Shaping a minibinder for a Sphingomonas STAS/SEC14 protein

A proline presents its nonpolar ring at one end of a helical surface on the STAS/SEC14 domain-containing protein from Sphingomonas, our target. Beside it runs a stretch rich in alanine, bordered by charged residues. The binder is a helical miniprotein of 69 residues. All structures and effects described here are computed predictions, and none has been verified by experiment.

Target sequence: MFSFVYDNNAHILRISVEGLWAPEDVPALAAALGSAARRASAIRDDFDVIVESLDFPLQADDVADALSDIMRVGMALTTGHAAVVVGSLANREQAERTLAHPHLRVFMSMEEAQRWLAEAGAARRGAGVR

Starting binder: QEELKEELRRALERRLKRLNGDWSAKEVEFLVEILLAVARRSGDPSDVERAVDAVEEVIADEARRRRRR

Computed backbone of the complex, before any changes:
């Protein structure tokens, strides 16, 4: 199960995921993400992403690999940063192995993730580079 | 591999056109890359077809919601 919420104050696309997934759930997420990212980009094209996965158990390898592809390809939908929040050390280890990207970090706390996104956003606006 | 990517792009674009969607080229390419990743892992064409069906269903549901509101 997944849902999307856009935080207009922080310009963060919040993605919540939970439960044990079948491989078919991943393309469905991708389609919803593409639509949500288009809307977020229309507001501000450097929006950030936070993935709330506190109730998301370890997934089978095929699902985990497919989610890794979504993150890798999906980072092209924004110039912002992505924070992935996991609920266990095991999930952290799987995420860090499969979700490696320069603009992506894995956290075990929503608060730490939100703080990091705010810091990364301030640094981007200060740089002003194109 | 490029032949499969082009085949997937054409299939996806046909389905999006039937739904009268306004997806950008960037969003289409994102979906194509995801479907290509499914194809590379599965090796079974029916898994790819199920993935395309799942994508189309999400798009159709969003299009219905926006038109009917």
């Amino acid at each position: 199960m997944f849902s999307f919420v856009y935080d207009n104050n922080a310009h963060i696309l919040r993605i919540s995921v939970e439960g044990l997934w079948a491989p078919e759930d991943v393309p469905a997420l991708a389609a919803a993400l593409g639509s949500a990212a288009r809307r977020a980009s229309a507001i501000r094209d450097d929006f950030d992403v936070i993935v709330e996965s506190l109730d998301f158990p370890l997934q089978a390898d095929d699902v985990a690999d497919a989610l890794s592809d979504i993150m890798r390809v999906g980072m092209a939908l924004t110039t912002g940063h992505a924070a992935v929040v996991v609920g266990s050390l095991a999930n952290r280890e799987q995420a860090e192995r499969t979700l490696a990207h320069p603009h992506l970090r894995v956290f075990m706390s929503m608060e730490e993730a939100q703080r990091w996104l705010a810091e990364a956003g301030a640094a981007r606006r200060g740089a002003g580079v194109r | 591999q490029e032949e499969l990517k082009e085949e997937l792009r054409r299939a996806l674009e046909r389905r999006l056109k039937r739904l009268n969607g306004d997806w950008s080229a960037k969003e289409v390419e994102f979906l194509v890359e995801i479907l290509l990743a499914v194809a590379r892992r599965s090796g079974d064409p029916s898994d790819v077809e199920r993935a395309v069906d799942a994508v189309e269903e999400v798009i159709a549901d969003e299009a219905r919601r926006r038109r009917r509101r």

The binder meets the target mainly through its second and third helices. Its F30 and I34 lie between two target helices, near A30 and V73, while its V55 and V58 cover the region from the proline, P27, to A32. Every mutation is in the binder, and each mutant is built on and compared with the current lead, at first the starting design.

Take F30V+A54L. In the second helix, F30 rests against target A30, L33, G34, V73, G74 and L77. In the third, A54 only grazes target E24, P27 and A28. What verdict describes the predicted effect on binding?

Result: Decline. The model cannot place this mutant reliably, and it is dropped. Valine may leave empty much of the space the ring filled, but the two mutations cannot be judged separately.

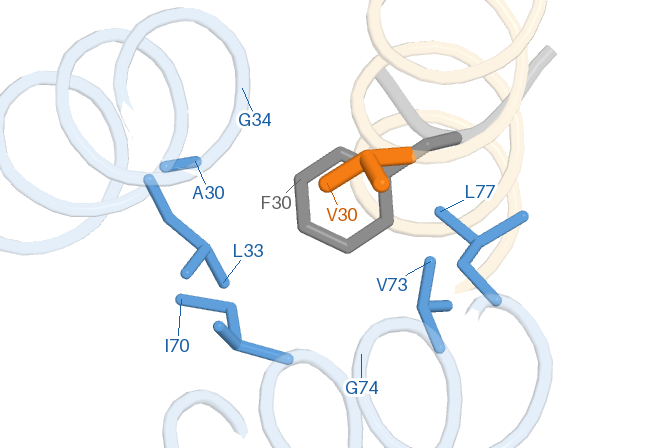
F30V near target A30, L33, V73 and L77, with the old side chain in gray, the new one in orange and target residues in blue. In every panel, a dashed line is a polar contact in that particular model; only those that persist from model to model count as bonds in the text.

F30H+V55L alters the same ring along with V55, which lies against target P27 and A31. Could the pair cost the binder some of its grip?

Result: Yes, the predicted grip loosens, and no dependable binding arrangement emerges. A polar histidine may suit the greasy surface poorly, leucine may crowd its site, or both. The starting design remains the current lead.

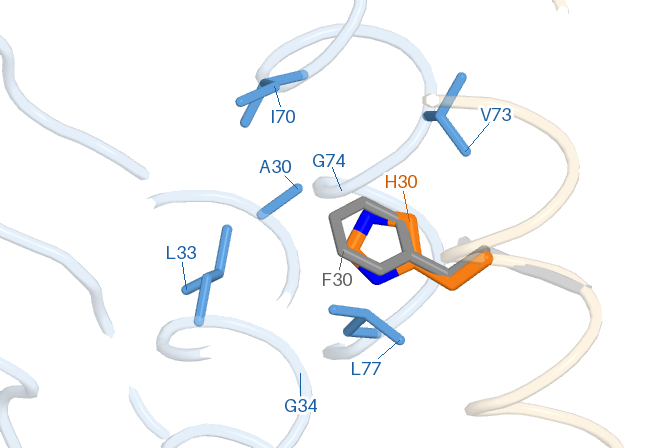
F30H, laid onto the earlier design's pose, near target L33, I70, V73 and L77.

R50I replaces a third-helix arginine that has no lasting contact with the target. Does the mutant gain or lose predicted affinity?

Result: It loses affinity in the model, which finds no convincing placement, so R50 stays. The contacts do not explain this, though a lost attraction to nearby target E24 is possible.

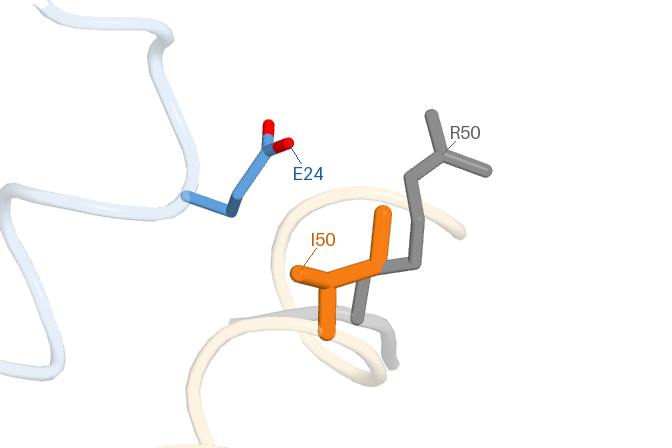
R50I near target E24.

V38M changes a second-helix valine that just brushes target P27. What is the expected consequence for binding?

Result: Improvement, and this becomes the current lead. M38 settles against target P27, as does binder A54. Binder E27 also meets target G34, while binder L31 leaves target A31. The longer, flexible methionine probably reaches nonpolar surface that valine could not cover.

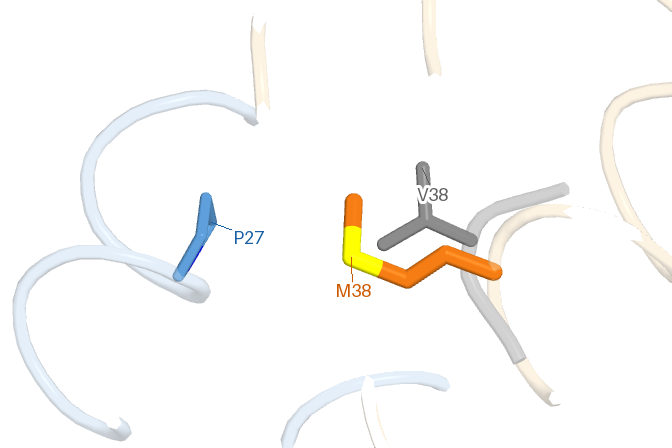
V38M beside target P27.

Next is A37R+R66E. In the second helix, A37 makes only glancing contact with target D69, and near the binder's end, R66 sits close to the like charge of target R38. Could these mutations weaken the hold?

Result: No, the predicted hold tightens, and both are carried forward. R37 lies against target V73 and forms a salt bridge with D69, despite the positive R72 nearby. E66 bridges to target R39. A few contacts go, including the bridge from binder D22 to target R38. Better charge matching is the likely reason, though neither mutation can be credited alone.

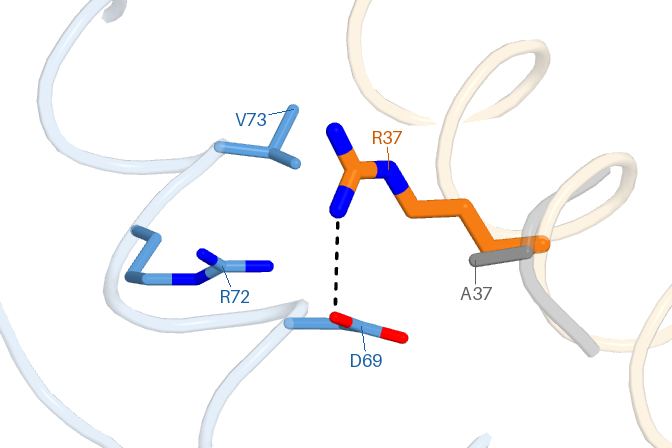
A37R with target D69, R72 and V73.

E62D shortens a third-helix acid that hydrogen bonds to target S35. Does predicted affinity rise or fall?

Result: Neither; it is about the same, and the current lead stands. D62 keeps that bond and adds a salt bridge to target R39, and binder K26 gains hydrogen bonds to target S41 and the L77 backbone. Binder E27, however, loses its bridge to target R38, so the changes may cancel.

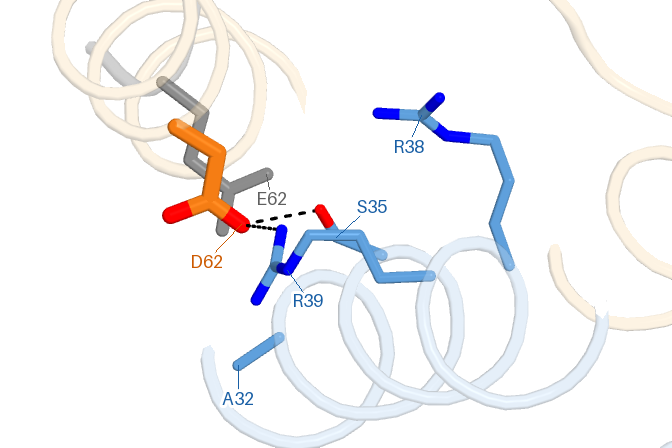
E62D among target S35, R38 and R39.

L8I alters the first helix, where L8 has no regular contact with the target. Which word sums up the modelled change in binding?

Result: None, or very little, and the mutation is not kept. I8 also stays clear of the target, so this conservative swap seems to matter little.

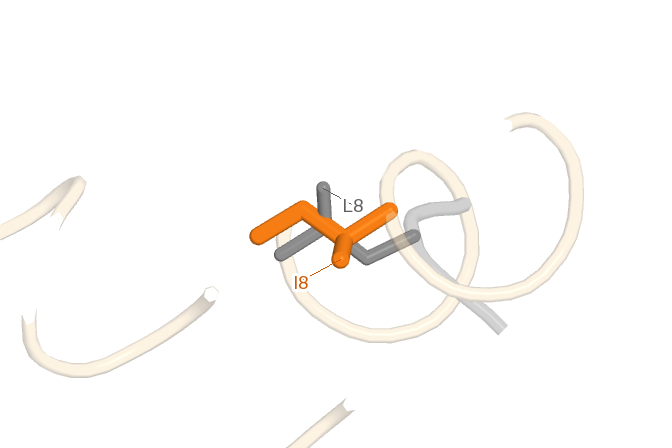
L8I, with no target residue close enough to be drawn.

R41Y replaces a second-helix arginine that leans on target D65 and forms a salt bridge with D69. Might the binder's grip suffer?

Result: Yes, the predicted grip loosens greatly, and the model no longer settles on a trustworthy complex. Tyrosine is neutral and rigid, so it probably cannot serve this acidic patch as a flexible, positive side chain does. R41 stays.

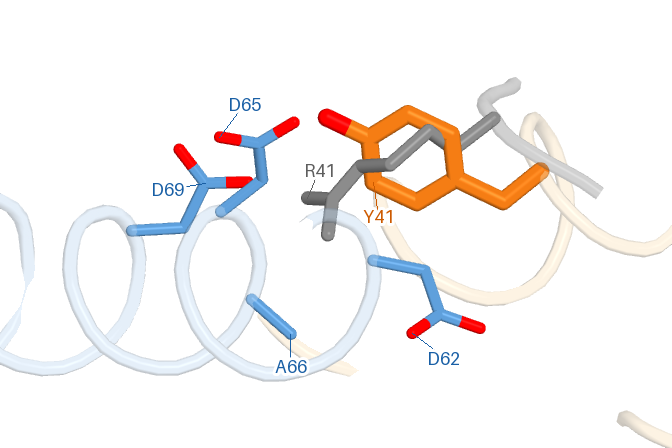
R41Y near the target's D62, D65, A66 and D69.

Consider K26R+E27A, early in the second helix. K26 skims target A76 and L77, while E27 lies against target G34 and R38 and forms a salt bridge with the latter. Is affinity expected to go up or down?

Result: Predicted affinity goes down, and the pair is discarded. R26 rests on target L77 and binder W23 gains contact with target A31, G34 and S35, but A27 merely grazes target G34 and L77. Removing the acid beside target R38 may be the cost, although K26R could share the blame.

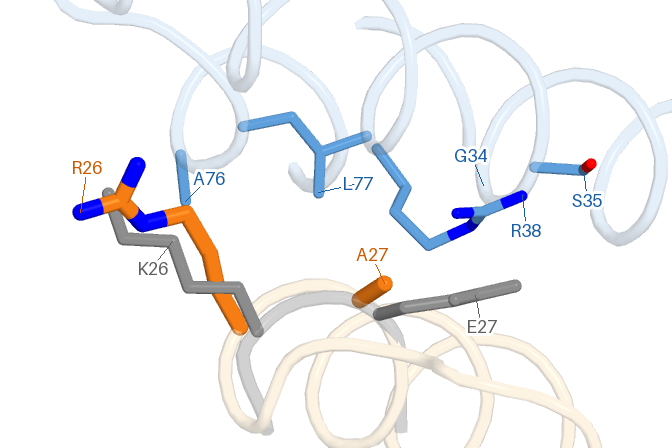
K26R+E27A near target G34, R38, A76 and L77.

A54I enlarges the third-helix alanine, which lightly touches target P27 and A28. How would you describe the predicted effect?

Result: Improvement, giving a new current lead. I54 fits against target E24, P27 and A28, and binder W23 meets target G34, S35 and R38. Binder E27 loses its bridge to R38, so that bridge appears dispensable here. Isoleucine likely fills space that alanine left open. The earlier leucine at this position came with F30V, so it says little about which shape fits best.

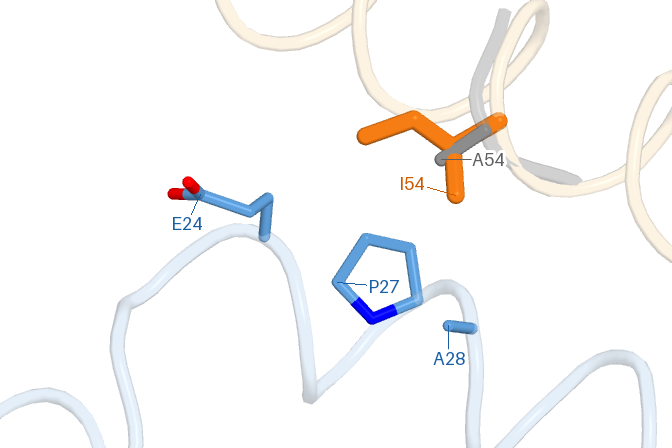
A54I with target E24, P27 and A28.

Now take F30H by itself. In the current lead, F30 contacts target A30, L33, G34, I70, V73, G74 and L77. Could trading one ring for another loosen the grip?

Result: Yes, the predicted grip is far weaker, and F30 stays. H30 touches target V73, A76 and L77 but leaves the rest of the pocket, and binder K26 loses its hydrogen bonds to the target. The pocket seems to need a large nonpolar side chain, which fits both earlier mutants at this position.

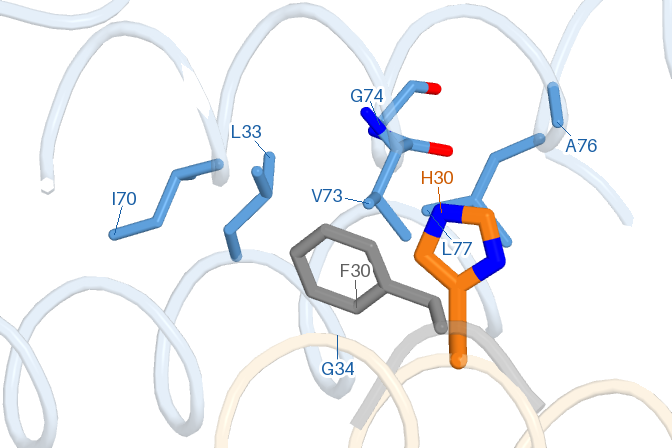
F30H near target L33, I70, V73, A76 and L77.

A51Y+E62D changes both ends of the third helix's contact face. A51 sits against target P27, and E62 now forms a salt bridge with target R39. Does the mutant gain or lose affinity in the model?

Result: It gains predicted affinity and becomes the current lead. Y51 and D62 keep the same partners. Binder L35 reaches target P27, and binder D22 and E27 engage target R38, while binder K26 loses its hydrogen bonds and F30 slips off target G34. A broad ring against proline is a plausible benefit, and E62D alone did little before, but that was in a different lead and the credit remains uncertain.

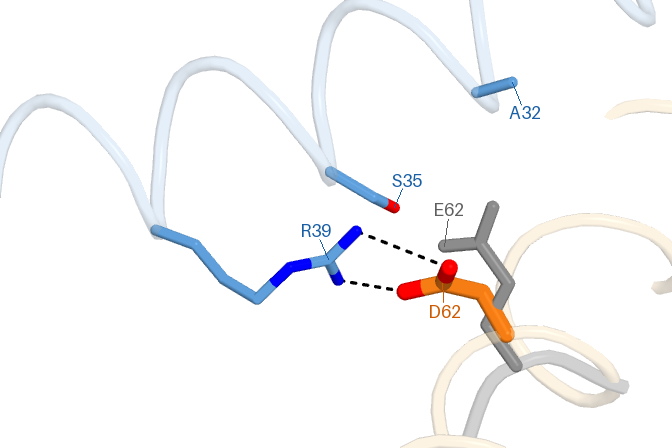
E62D with target A32, S35 and R39.

V55I+D62E adds a carbon at each of two third-helix positions. V55 contacts target P27 and A31, and D62 bridges to target R39. What verdict fits the expected outcome for binding?

Result: Decline, so the pair is dropped. Both new residues keep the old partners, and binder K26 gains contact with target L77, but binder L35 leaves target P27 and E27 loses its bridge to target R38. Extra bulk at position 55 may nudge the helix, as it might have with V55L, though neither was tried alone.

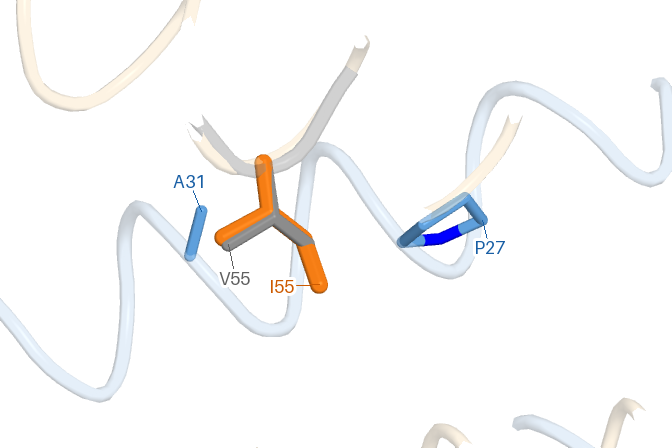
V55I beside target P27 and A31.

L31M changes a second-helix leucine that rests on target A30. Could this cost the binder some grip?

Result: No, the predicted grip stays about as before, and the current lead is retained. M31 reaches target A31 as well as A30, and binder W23 gains a hydrogen bond to target S35. Meanwhile, binder W23 and E27 lose interactions with target R38, and L35 leaves target P27. This looks like an even trade.

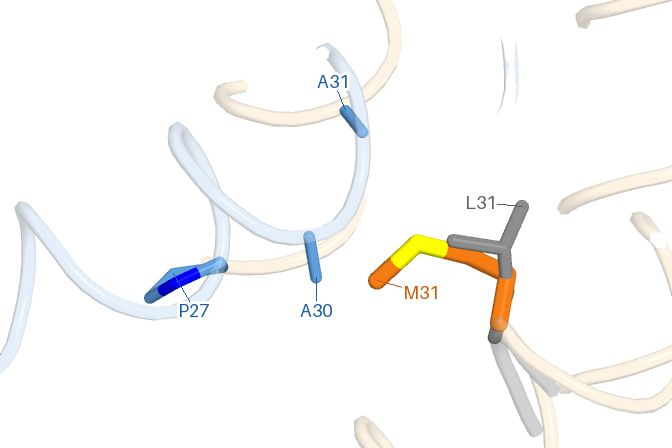
L31M with target P27, A30 and A31.

Q1S+L8I alters the binder's first residue and its first helix, and neither Q1 nor L8 keeps any contact with the target. Is predicted affinity gained or lost?

Result: It is gained in the model, and both mutations join the current lead. Neither new residue engages the target, so the contacts offer no explanation. L8I alone did little in an earlier lead, which does not prove that Q1S is responsible.

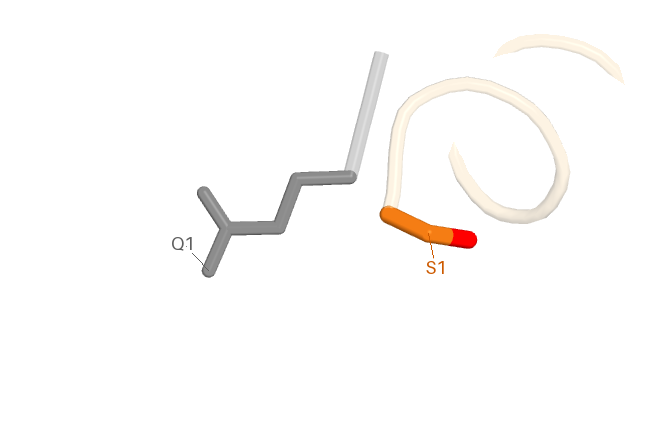
Q1S, with no target residue close enough to be drawn.

V52L enlarges a third-helix valine with no steady partner on the target. What change in binding is predicted?

Result: None to speak of, and V52 stays. L52 also makes no sustained contact. Binder D62 meets target S35 while binder L35 leaves target P27, small shifts that apparently balance.

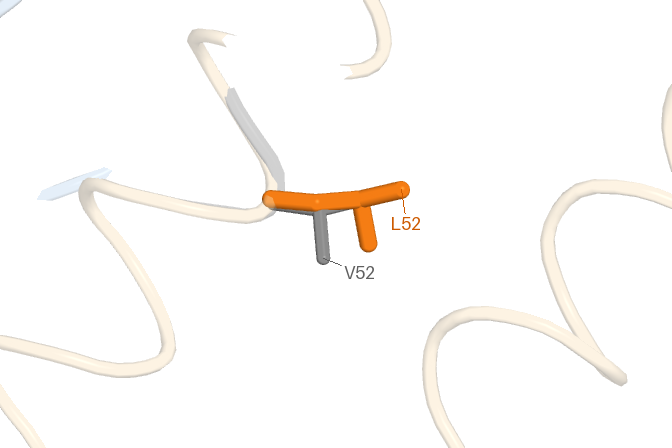
V52L, with no target residue close enough to be drawn.

In A39L+I59L, the second helix's A39 has no regular target contact, while the third helix's I59 lies against target A31. Might the pair weaken the hold?

Result: No, the predicted hold is much the same, and neither is adopted. L39 stays off the target and L59 keeps target A31. Binder E27 and F30 gain target G34, but binder W23 loses G34 and S35, and D22 loses its backbone hydrogen bond to target R38. Contacts seem to be redistributed without net benefit.

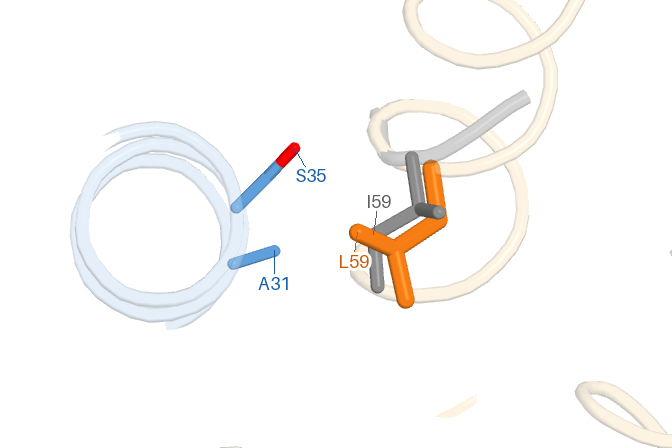
I59L near target A31 and S35.

The best design overall is the lead reached with Q1S+L8I, which carries Q1S+L8I+A37R+V38M+A51Y+A54I+E62D+R66E. It is predicted to bind far better than the starting design, and the model is confident of its interface.

Final binder: SEELKEEIRRALERRLKRLNGDWSAKEVEFLVEILLRMARRSGDPSDVERYVDIVEEVIADDARRERRR

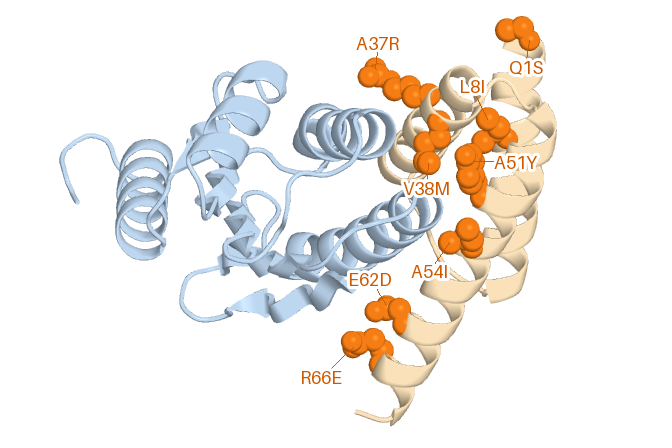
The whole final complex, with the target in pale blue, the binder in pale orange and side chains that differ from the start as orange spheres.

What does this target want from a binder? The predictions favor a nonpolar center, with phenylalanine at binder position 30 in the pocket lined by target L33, I70, V73 and L77, and I34 alongside. They also favor fuller cover around target P27. Methionine at 38 and isoleucine at 54 each help on their own, and binder L35, Y51 and V55 complete the cluster, with V58 and I59 over the neighboring alanines.

At the rim, the predictions favor opposite charges. Binder R37 and R41 face target D69, binder R50 ends up bridging to target E24, and acids at binder positions 27, 62 and 66 meet target R38 and R39. The model argues most strongly against histidine at 30 and tyrosine at 41, and also against isoleucine at 50. Enlarging V55 or removing the acid at 27 calls for caution, though that evidence comes only from paired mutations.